Q: The target is 4a-hydroxytetrahydrobiopterin dehydratase from Anaerolineaceae: MSQWERVENVPFNDPKEGYLKTLTILPGLGMEIWKTREIANLILARKNMGDHSIQCNIMFNFNNTVSISMDSEVDDERTLDELASKILAAISG

The starting minibinder is: SRRAIGRLIRAFVRILAGLPPEEEEEEGGEEERERRRERREAVRRLVVLYQAAVQALLEAAAQ

Here is the predicted structure of the unmutated complex.
């Protein structure tokens, strides 16, 4: 079981902007959005790795940051960090 | 302290995931609408407190 989490700065003054952009980005990264809570700009997603999935929670905060957490039964922290970095790059791109 | 930040994020996500879905239709009377408004305000306050807590933990971890 590996866990990864970070709070990172993002270029969105309005967290809803980041939330809406991320909804359009995640499918292109091979991720499935399975729940959202727009009131908190929260996205619950997963990436199918074949025989398991990585659980990913993305929440845009009011202070121009995003909180990302990831959980995997199999993948190590380096793999989680690489996926999170791709997500962050796409969000900020 | 990274573990504390992760636990806080996951706990808060769990709370938010348990909320009822946002409704686009009006249902119920004035009392029901007022309760939904109160819940939204409470959630916004919790998000602010969560962000302050996360910021404090990040600052502590940097020392």
């Amino acid at each position: 079981m590996s866990q990864w989490e970070r709070v990172e700065n993002v270029p969105f003054n309005d967290p809803k902007e980041g939330y809406l952009k991320t909804l359009t980005i995640l499918p292109g990264l091979g991720m499935e959005i399975w729940k959202t809570r727009e009131i908190a700009n929260l996205i619950l997603a997963r990436k199918n790795m074949g025989d398991h999935s990585i659980q990913c929670n993305i929440m845009f905060n009011f202070n121009n940051t995003v909180s990302i957490s990831m959980d995997s039964e199999v993948d190590d922290e380096r793999t989680l960090d690489e996926l999170a970095s791709k997500i962050l790059a796409a969000i900020s791109g | 302290s990274r573990r504390a930040i992760g636990r806080l994020i996951r706990a808060f996500v769990r709370i938010l995931a348990g909320l009822p879905p946002e409704e686009e239709e009006e249902e119920g009377g004035e009392e029901e609408r007022e309760r939904r408004r109160e819940r939204r305000e409470a959630v916004r306050r919790l998000v602010v407190l969560y962000q302050a807590a996360v910021q404090a933990l990040l600052e502590a971890a940097a020392q």

A: All structures and outcomes here are computed, not measured by experiment.

Q: Does Leu16→Tyr + Ala17→Val + Gln55→Tyr leave binding unchanged?

A: No, predicted binding goes down. Binder Tyr16 keeps leucine's contacts with target Ala40 and Leu42 but trades a backbone hydrogen bond to Arg37 for one to Ala40. Val17 loses its backbone bond to target Lys35 while reaching Leu44, and Tyr55 bonds to target Asn63. The added bulk may shift the binder, since its Arg10 and Val54 also lose contacts. The start remains the best design so far.

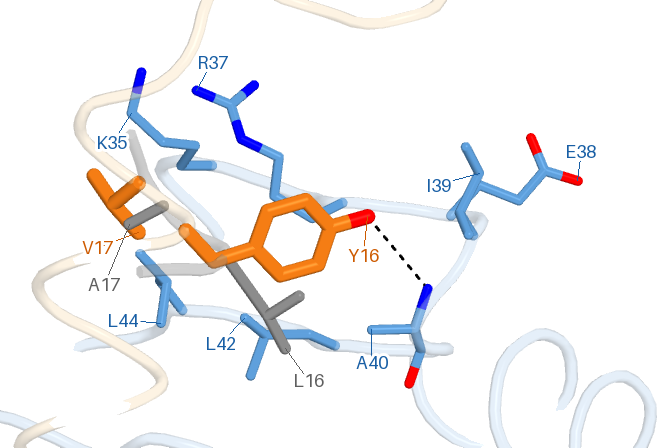
Leu16→Tyr and Ala17→Val near target Lys35, Arg37, Ala40 and Leu42, with old side chains gray, new ones orange and target residues blue. Dashes in these pictures mark polar contacts in a single prediction; the text counts only contacts that most of the models share.

Q: With Ile5→Lys + Ile9→Val + Arg10→Gln + Arg40→Asp, would the complex be more or less stable?

A: Much less stable, as predicted, with no reliable placement of the binder. Its Arg10 forms salt bridges with target Glu5 and Asp71, which neutral glutamine cannot do. That is a plausible cause, though binder Ile9 against target Ser67 and Arg40 against target Ile39 change too. The swaps are dropped.

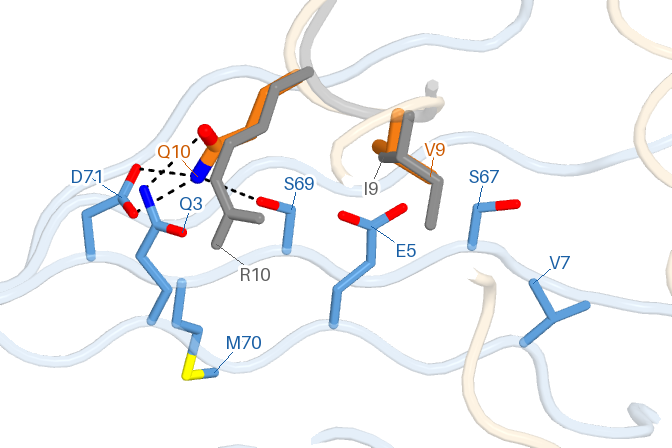
Arg10→Gln and Ile9→Val near target Glu5, Ser67 and Asp71.

Q: If Leu16→Trp + Arg44→Tyr + Val47→Lys were the only difference, would binding remain the same?

A: No, it is predicted to fall sharply, and the binder's position becomes uncertain. Tryptophan may be too large for leucine's place by target Ala40 and Leu42, while lysine puts a charge where binder Val47 meets target Phe62. Binder Arg44 has no lasting contact to lose. None is kept.

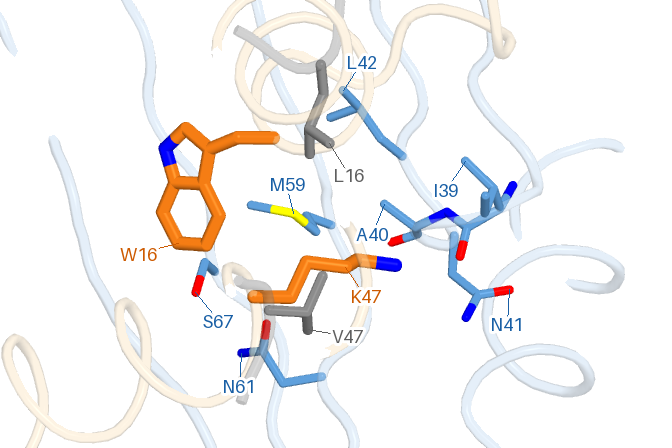
Leu16→Trp and Val47→Lys, laid onto the earlier design's pose, near target Ala40, Leu42 and Met59.

Q: Does Arg10→Leu + Val13→Ser + Leu19→Met + Pro21→Asn leave binding unchanged?

A: No, predicted binding drops steeply, without a dependable structure. Leucine cannot form binder Arg10's salt bridges, and serine offers less nonpolar surface than Val13 does to target Leu42. Either could matter, as could the binder loop swaps, since Leu19's backbone bonds to target Arg37. The start stands.

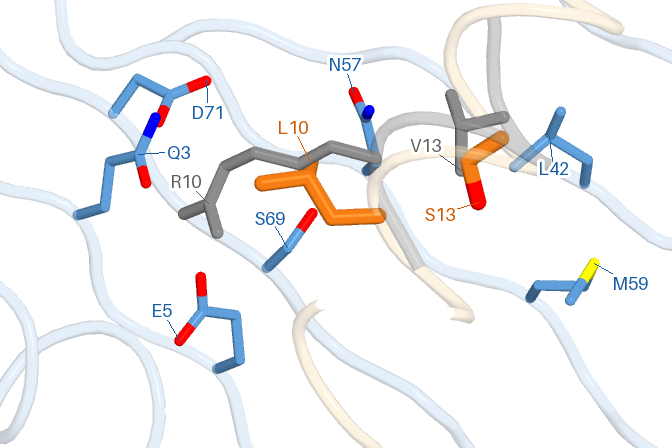
Arg10→Leu and Val13→Ser near target Glu5, Leu42, Asn57 and Asp71.

Q: Would Arg2→Gln + Arg10→His + Glu22→Asn + Tyr50→Phe make the complex more or less stable?

A: Less stable in the prediction, and its geometry is unclear. Binder Arg2 and Glu22 sit near like charges, target Arg6 and Glu38, so neutralizing them could help. But histidine is shorter than Arg10 and mostly uncharged, and phenylalanine lacks the hydroxyl that links binder Tyr50 to target Ser67. These are set aside.

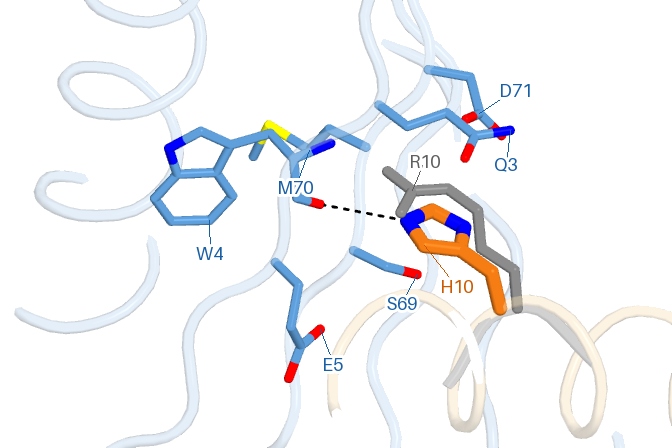
Arg10→His near target Gln3, Glu5 and Asp71.

Q: With only Ile5→His + Val13→Ile + Val48→Phe + Gln51→His, would binding remain the same?

A: No, it is expected to decrease, with no trustworthy pose to explain why. Binder Gln51 lies against target Asn61 and Phe62 and bonds to the latter's backbone. Rings at binder positions 48 and 51 might crowd that loop, but the swaps cannot be separated. The start stays best.

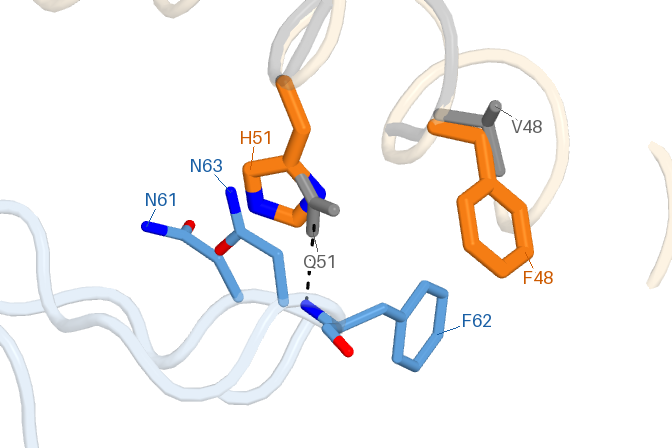
Gln51→His and Val48→Phe near target Asn61, Phe62 and Asn63.

Q: Does Arg3→His + Arg10→Lys + Glu22→Ala + Arg44→Gln leave binding unchanged?

A: No, computed binding goes down. Binder Lys10 keeps both salt bridges but loses arginine's hydrogen bonds to the backbone of target Trp4 and Met70, suggesting that charge alone may not suffice. Binder Ala22 gives up a bond to target Ile39, Gln44 gains contact with that residue, and His3 sits clear of the target. Nothing carries forward.

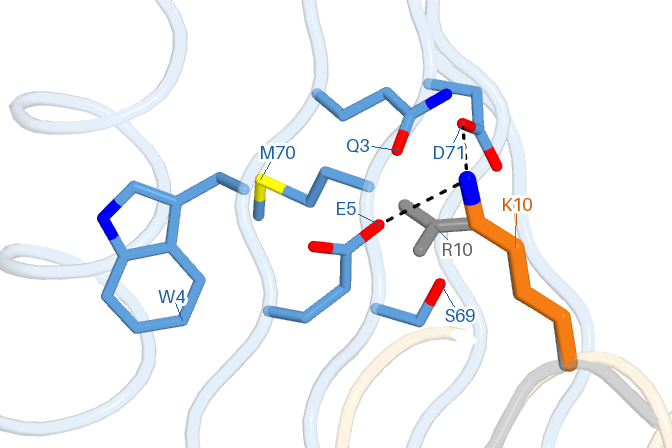
Arg10→Lys near target Trp4, Glu5, Met70 and Asp71.

Q: If Phe12→Leu + Val43→Ile + Tyr50→His went in, would the complex be more or less stable?

A: About equally stable, by prediction. Binder Leu12 loses phenylalanine's contact with target Met59, while Ile43 still meets target Ile39. Binder His50 keeps tyrosine's contacts with target Met59 and Ser67 and adds a hydrogen bond to Asn61. Gains and losses may cancel, and the start is retained.

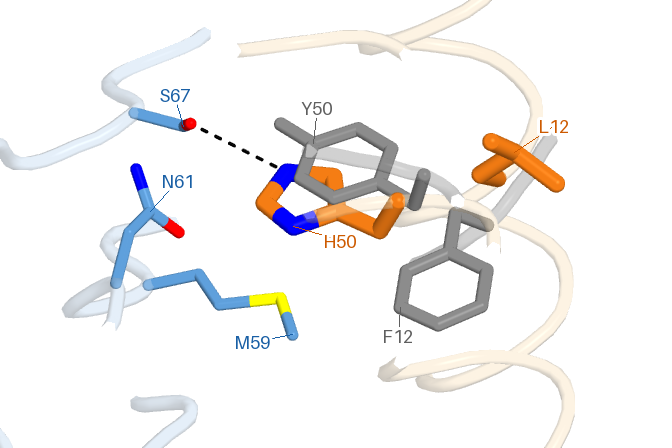
Tyr50→His and Phe12→Leu near target Met59, Asn61 and Ser67.

Q: Would binding remain the same with Gly6→Asn + Leu19→Trp + Pro20→Trp + Val54→Lys?

A: No, a large decrease is predicted, and the pose is unresolved. Lysine brings a charge to where binder Val54 touches nonpolar target Val7, and two tryptophans could distort the binder loop beside target Arg37. Both explanations are tentative. The swaps are discarded.

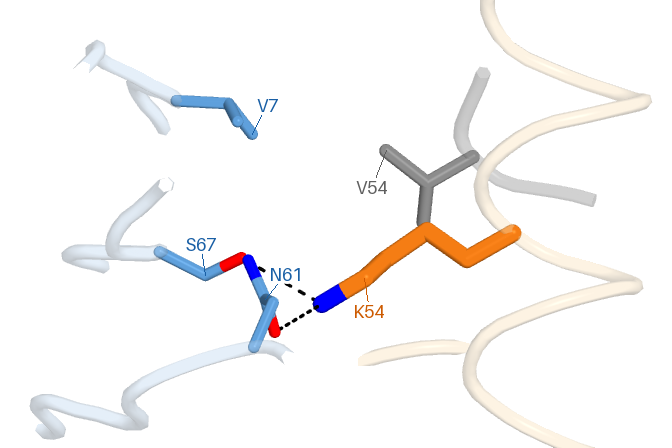
Val54→Lys near target Val7, Asn61 and Ser67.

Q: Does Ile9→Lys + Gln51→Asp + Val54→Leu leave binding unchanged?

A: No, modelled binding goes down. Binder Lys9 gains hydrogen bonds to target Asn57, Ser67 and Ser69, but neighboring Arg10 loses its bonds to the target backbone. The shorter binder Asp51 loses contact with target Asn61, and Leu54 meets Asn61 instead of Val7. The new bonds apparently do not repay the losses, so the start stands.

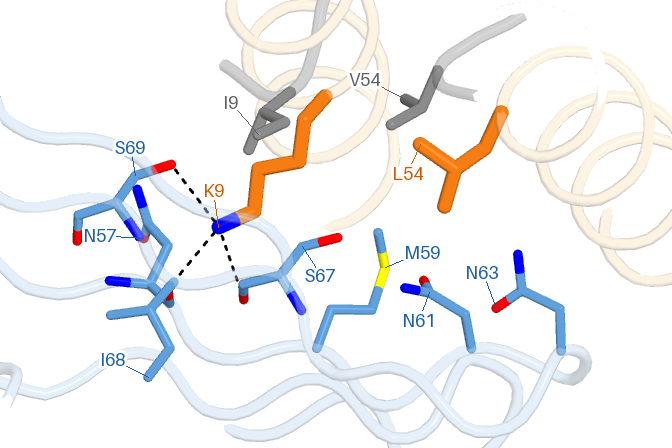
Ile9→Lys and Val54→Leu near target Asn57, Asn61, Ser67 and Ser69.

Q: Would Arg10→His + Ala17→Leu + Tyr50→Phe + Leu58→Met leave the complex more or less stable?

A: Far less stable in the prediction, with no clear binding arrangement. The binder again gives up Arg10 and the Tyr50 hydroxyl. Leucine may also crowd the spot where binder Ala17's backbone bonds to target Lys35 and Arg37. None of this is kept.

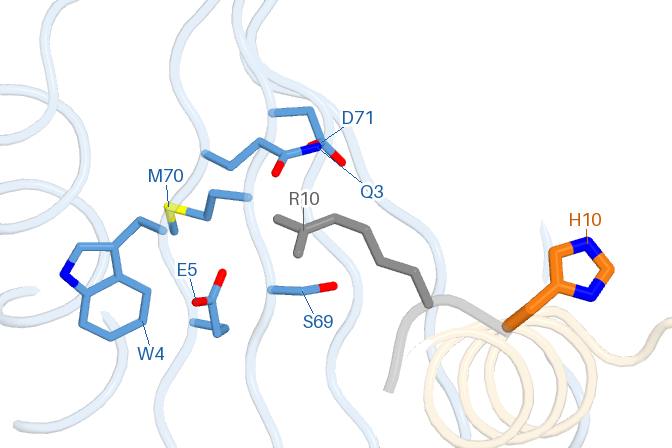
Arg10→His, laid onto the earlier design's pose, near target Glu5, Ser69 and Asp71.

Q: If Val13→Ile + Leu16→Met + Arg39→Tyr + Gln51→Glu were the only difference, would binding remain the same?

A: No, it is predicted to decrease greatly, and no pose is convincing. Methionine is more flexible than binder Leu16, beside target Leu42, and glutamate lacks the amide with which binder Gln51 can donate a hydrogen bond to target Phe62's backbone. The cause remains open, and the start stays best.

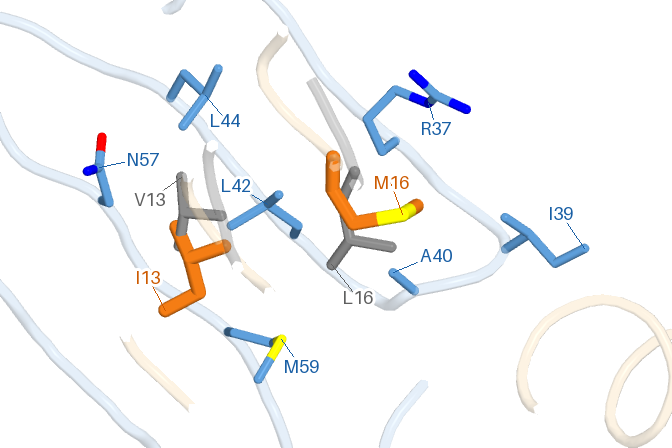
Leu16→Met and Val13→Ile near target Ala40, Leu42 and Asn57.

Q: Does Ala17→Tyr + Gln51→His + Gln55→His leave binding unchanged?

A: No, predicted binding goes down. Binder Tyr17 reaches target Trp34, Lys35 and Leu44 but, like valine earlier, loses the backbone bond to Lys35. Binder His51 keeps glutamine's contacts and adds a bond to target Asn61, while His55 makes no lasting contact. The lost backbone bond may outweigh the gains. These swaps are dropped.

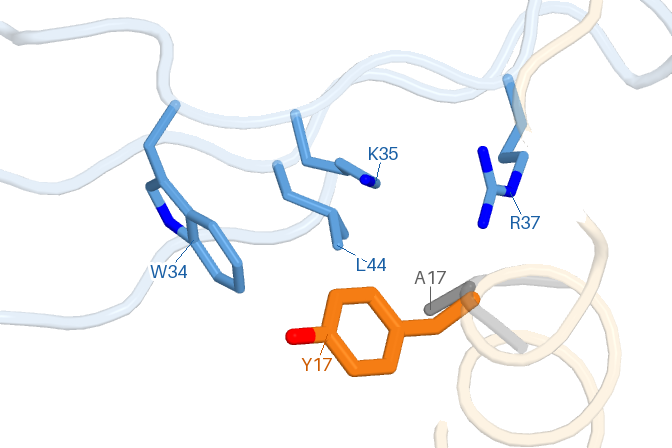
Ala17→Tyr near target Trp34, Lys35, Arg37 and Leu44.

Q: With Ile5→Val + Arg10→Leu + Leu16→Val, would the complex be more or less stable?

A: Less stable, as modelled. Binder Val16 preserves leucine's contacts, and position 5 still only grazes target Val7. Binder Leu10, however, loses all of arginine's salt bridges and hydrogen bonds, the likeliest cause. The start remains the best design so far.

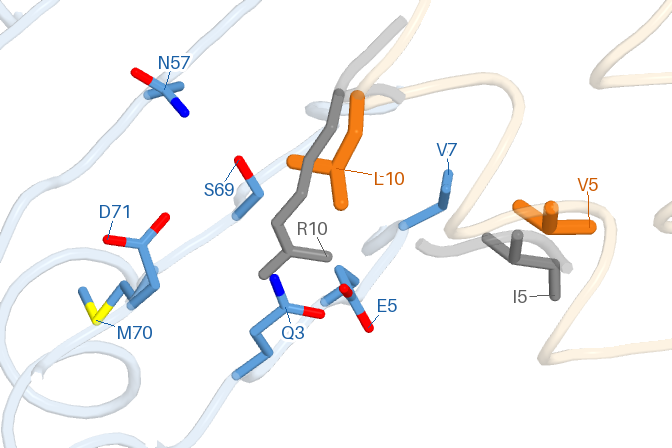
Arg10→Leu and Ile5→Val near target Glu5, Val7 and Asp71.

Q: Would binding remain the same with only Val13→Ile + Leu16→Ile + Val48→Ile?

A: No, it is predicted to increase. Binder Ile13 still meets target Leu42 and Asn57. Ile16 lies against target Arg37, Ala40 and Leu42, though without the backbone bond to Arg37, and Ile48 only brushes target Phe62. Binder Arg39 and Arg44 gain contacts with target Ile39 and Phe62, while Ala17 loses its bond to target Lys35. A snugger nonpolar fit is plausible, but no single swap can be credited. All three carry forward as the best design so far.

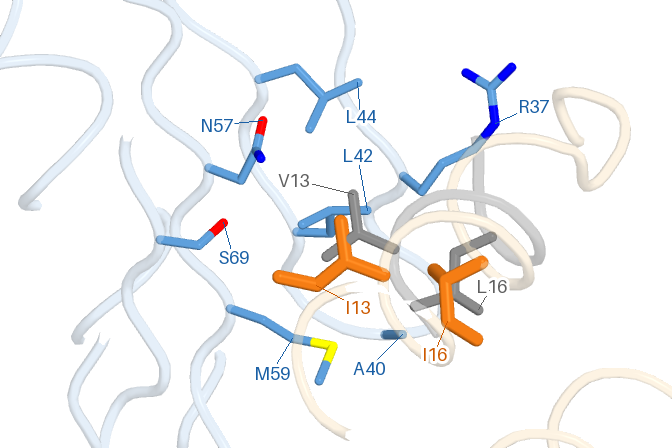
Leu16→Ile and Val13→Ile near target Arg37, Ala40, Leu42 and Asn57.

Q: Does adding Arg2→His + Phe12→Leu + Arg39→Leu + Arg40→Lys leave binding unchanged?

A: No, predicted binding falls steeply, and the binder has no reliable position. Its Phe12 rests against target Met59, and its Arg39 and Arg40 against target Ile39. Phe12→Leu appeared earlier without a net loss, so the arginine swaps or the combination may be responsible. These are not kept.

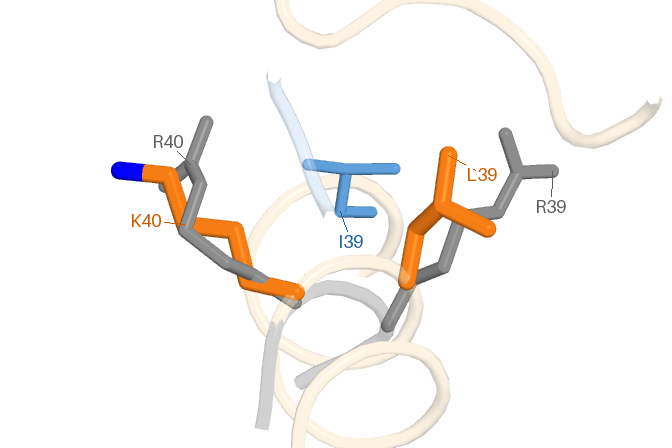
Arg40→Lys and Arg39→Leu, laid onto the earlier design's pose, near target Ile39.

Q: If Gly6→Ser + Ile9→Arg + Arg14→Ala + Glu38→Arg went in, would the complex be more or less stable?

A: More stable, by prediction. Binder Ser6 hydrogen-bonds to target Glu5, which glycine hardly reached. Binder Arg9 leaves target Val7 to form a salt bridge with Glu5 and lie along Met59 and Ser67. Binder positions 14 and 38 stay off the interface, and the backbone bonds from Ile16 to target Arg37 and Ala17 to target Lys35 return. Better pairing with Glu5 probably helps, though no swap is isolated. All four join the best design so far.

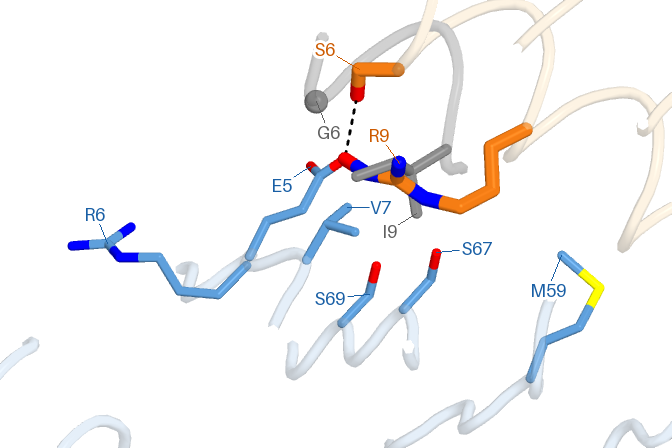
Ile9→Arg and Gly6→Ser near target Glu5, Met59 and Ser67.

Q: If Gly18→Ala + Gly29→Thr + Val54→Ala + Leu58→Glu were the only difference from that design, would binding remain the same?

A: No, it is expected to increase, though the contacts do not explain why. Binder positions 18, 29 and 54 have no lasting target contact before or after, Glu58 only skims target Val7 and Asn63, and binder Gln55 loses a bond to Asn63. Replacing glycines might stiffen the binder. All four are kept.

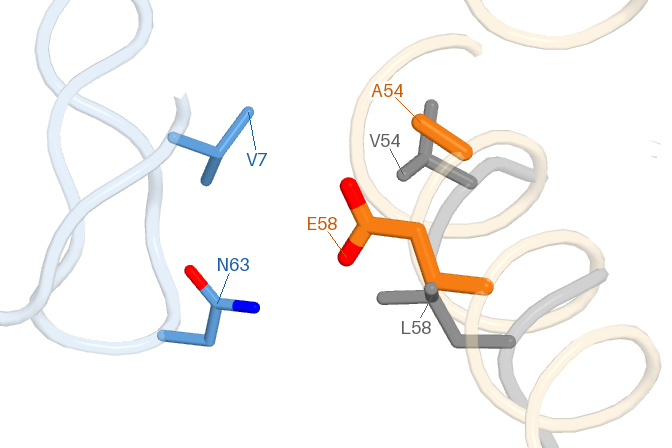
Leu58→Glu and Val54→Ala near target Val7 and Asn63.

Q: Does Phe12→Leu + Ile13→Gln + Tyr50→Ala leave binding unchanged?

A: No, predicted binding drops sharply. Binder Leu12 loses target Ala40 and scarcely reaches Met59, and Ala50 loses Met59 altogether. Binder Gln13 bonds to target Asn57 but sets a polar group against Leu42 and Met59. Removing both rings from around Met59 probably hurts. The swaps are dropped.

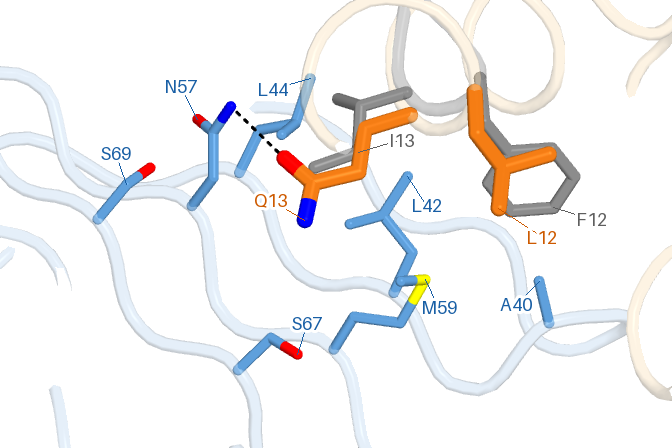
Ile13→Gln and Phe12→Leu near target Ala40, Leu42, Asn57 and Met59.

Q: Which design is best overall?

A: The one combining the three isoleucine swaps with the sets containing Ile9→Arg and Gly18→Ala. It has a confidently modelled interface and is predicted to bind far better than the start: SRRAISRLRRAFIAIIAALPPEEEEEEGTEEERERRRRRREAVRRLVILYQAAAQALEEAAAQ

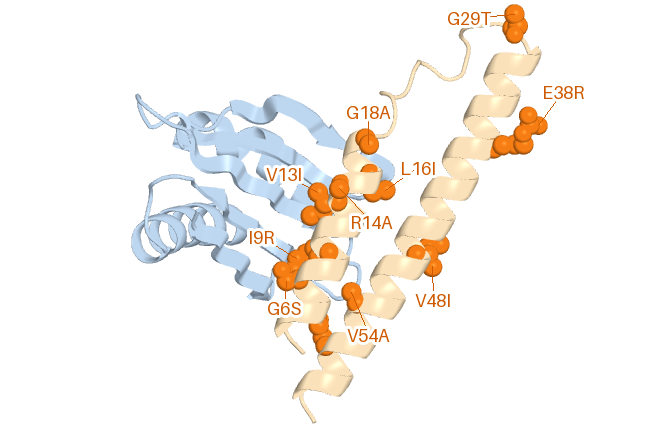
The whole final complex, with the target pale blue, the binder pale orange and side chains that differ from the start as orange spheres.

Q: What does this target want from a binder?

A: The predictions favor arginine at binder position 10, pairing with target Glu5 and Asp71, with Arg9 and Ser6 also engaging Glu5. They favor isoleucines at binder positions 13 and 16 over target Leu42, and rings at 12 and 50 around target Met59. A small Ala17 suits the stretch where the backbone of binder residues 16, 17 and 19 bonds to target Arg37 and, from Ala17, to Lys35. On the second helix, Val43 and Val47 cover target Ile39, Ala40 and Phe62, and Gln51 bonds to the target's Asn61–Phe62 loop.

They disfavor replacing binder Arg10, even with lysine, putting large rings at 16, enlarging 17, making 13 polar or removing both rings at 12 and 50. Since every swap comes with others, these preferences remain inferences.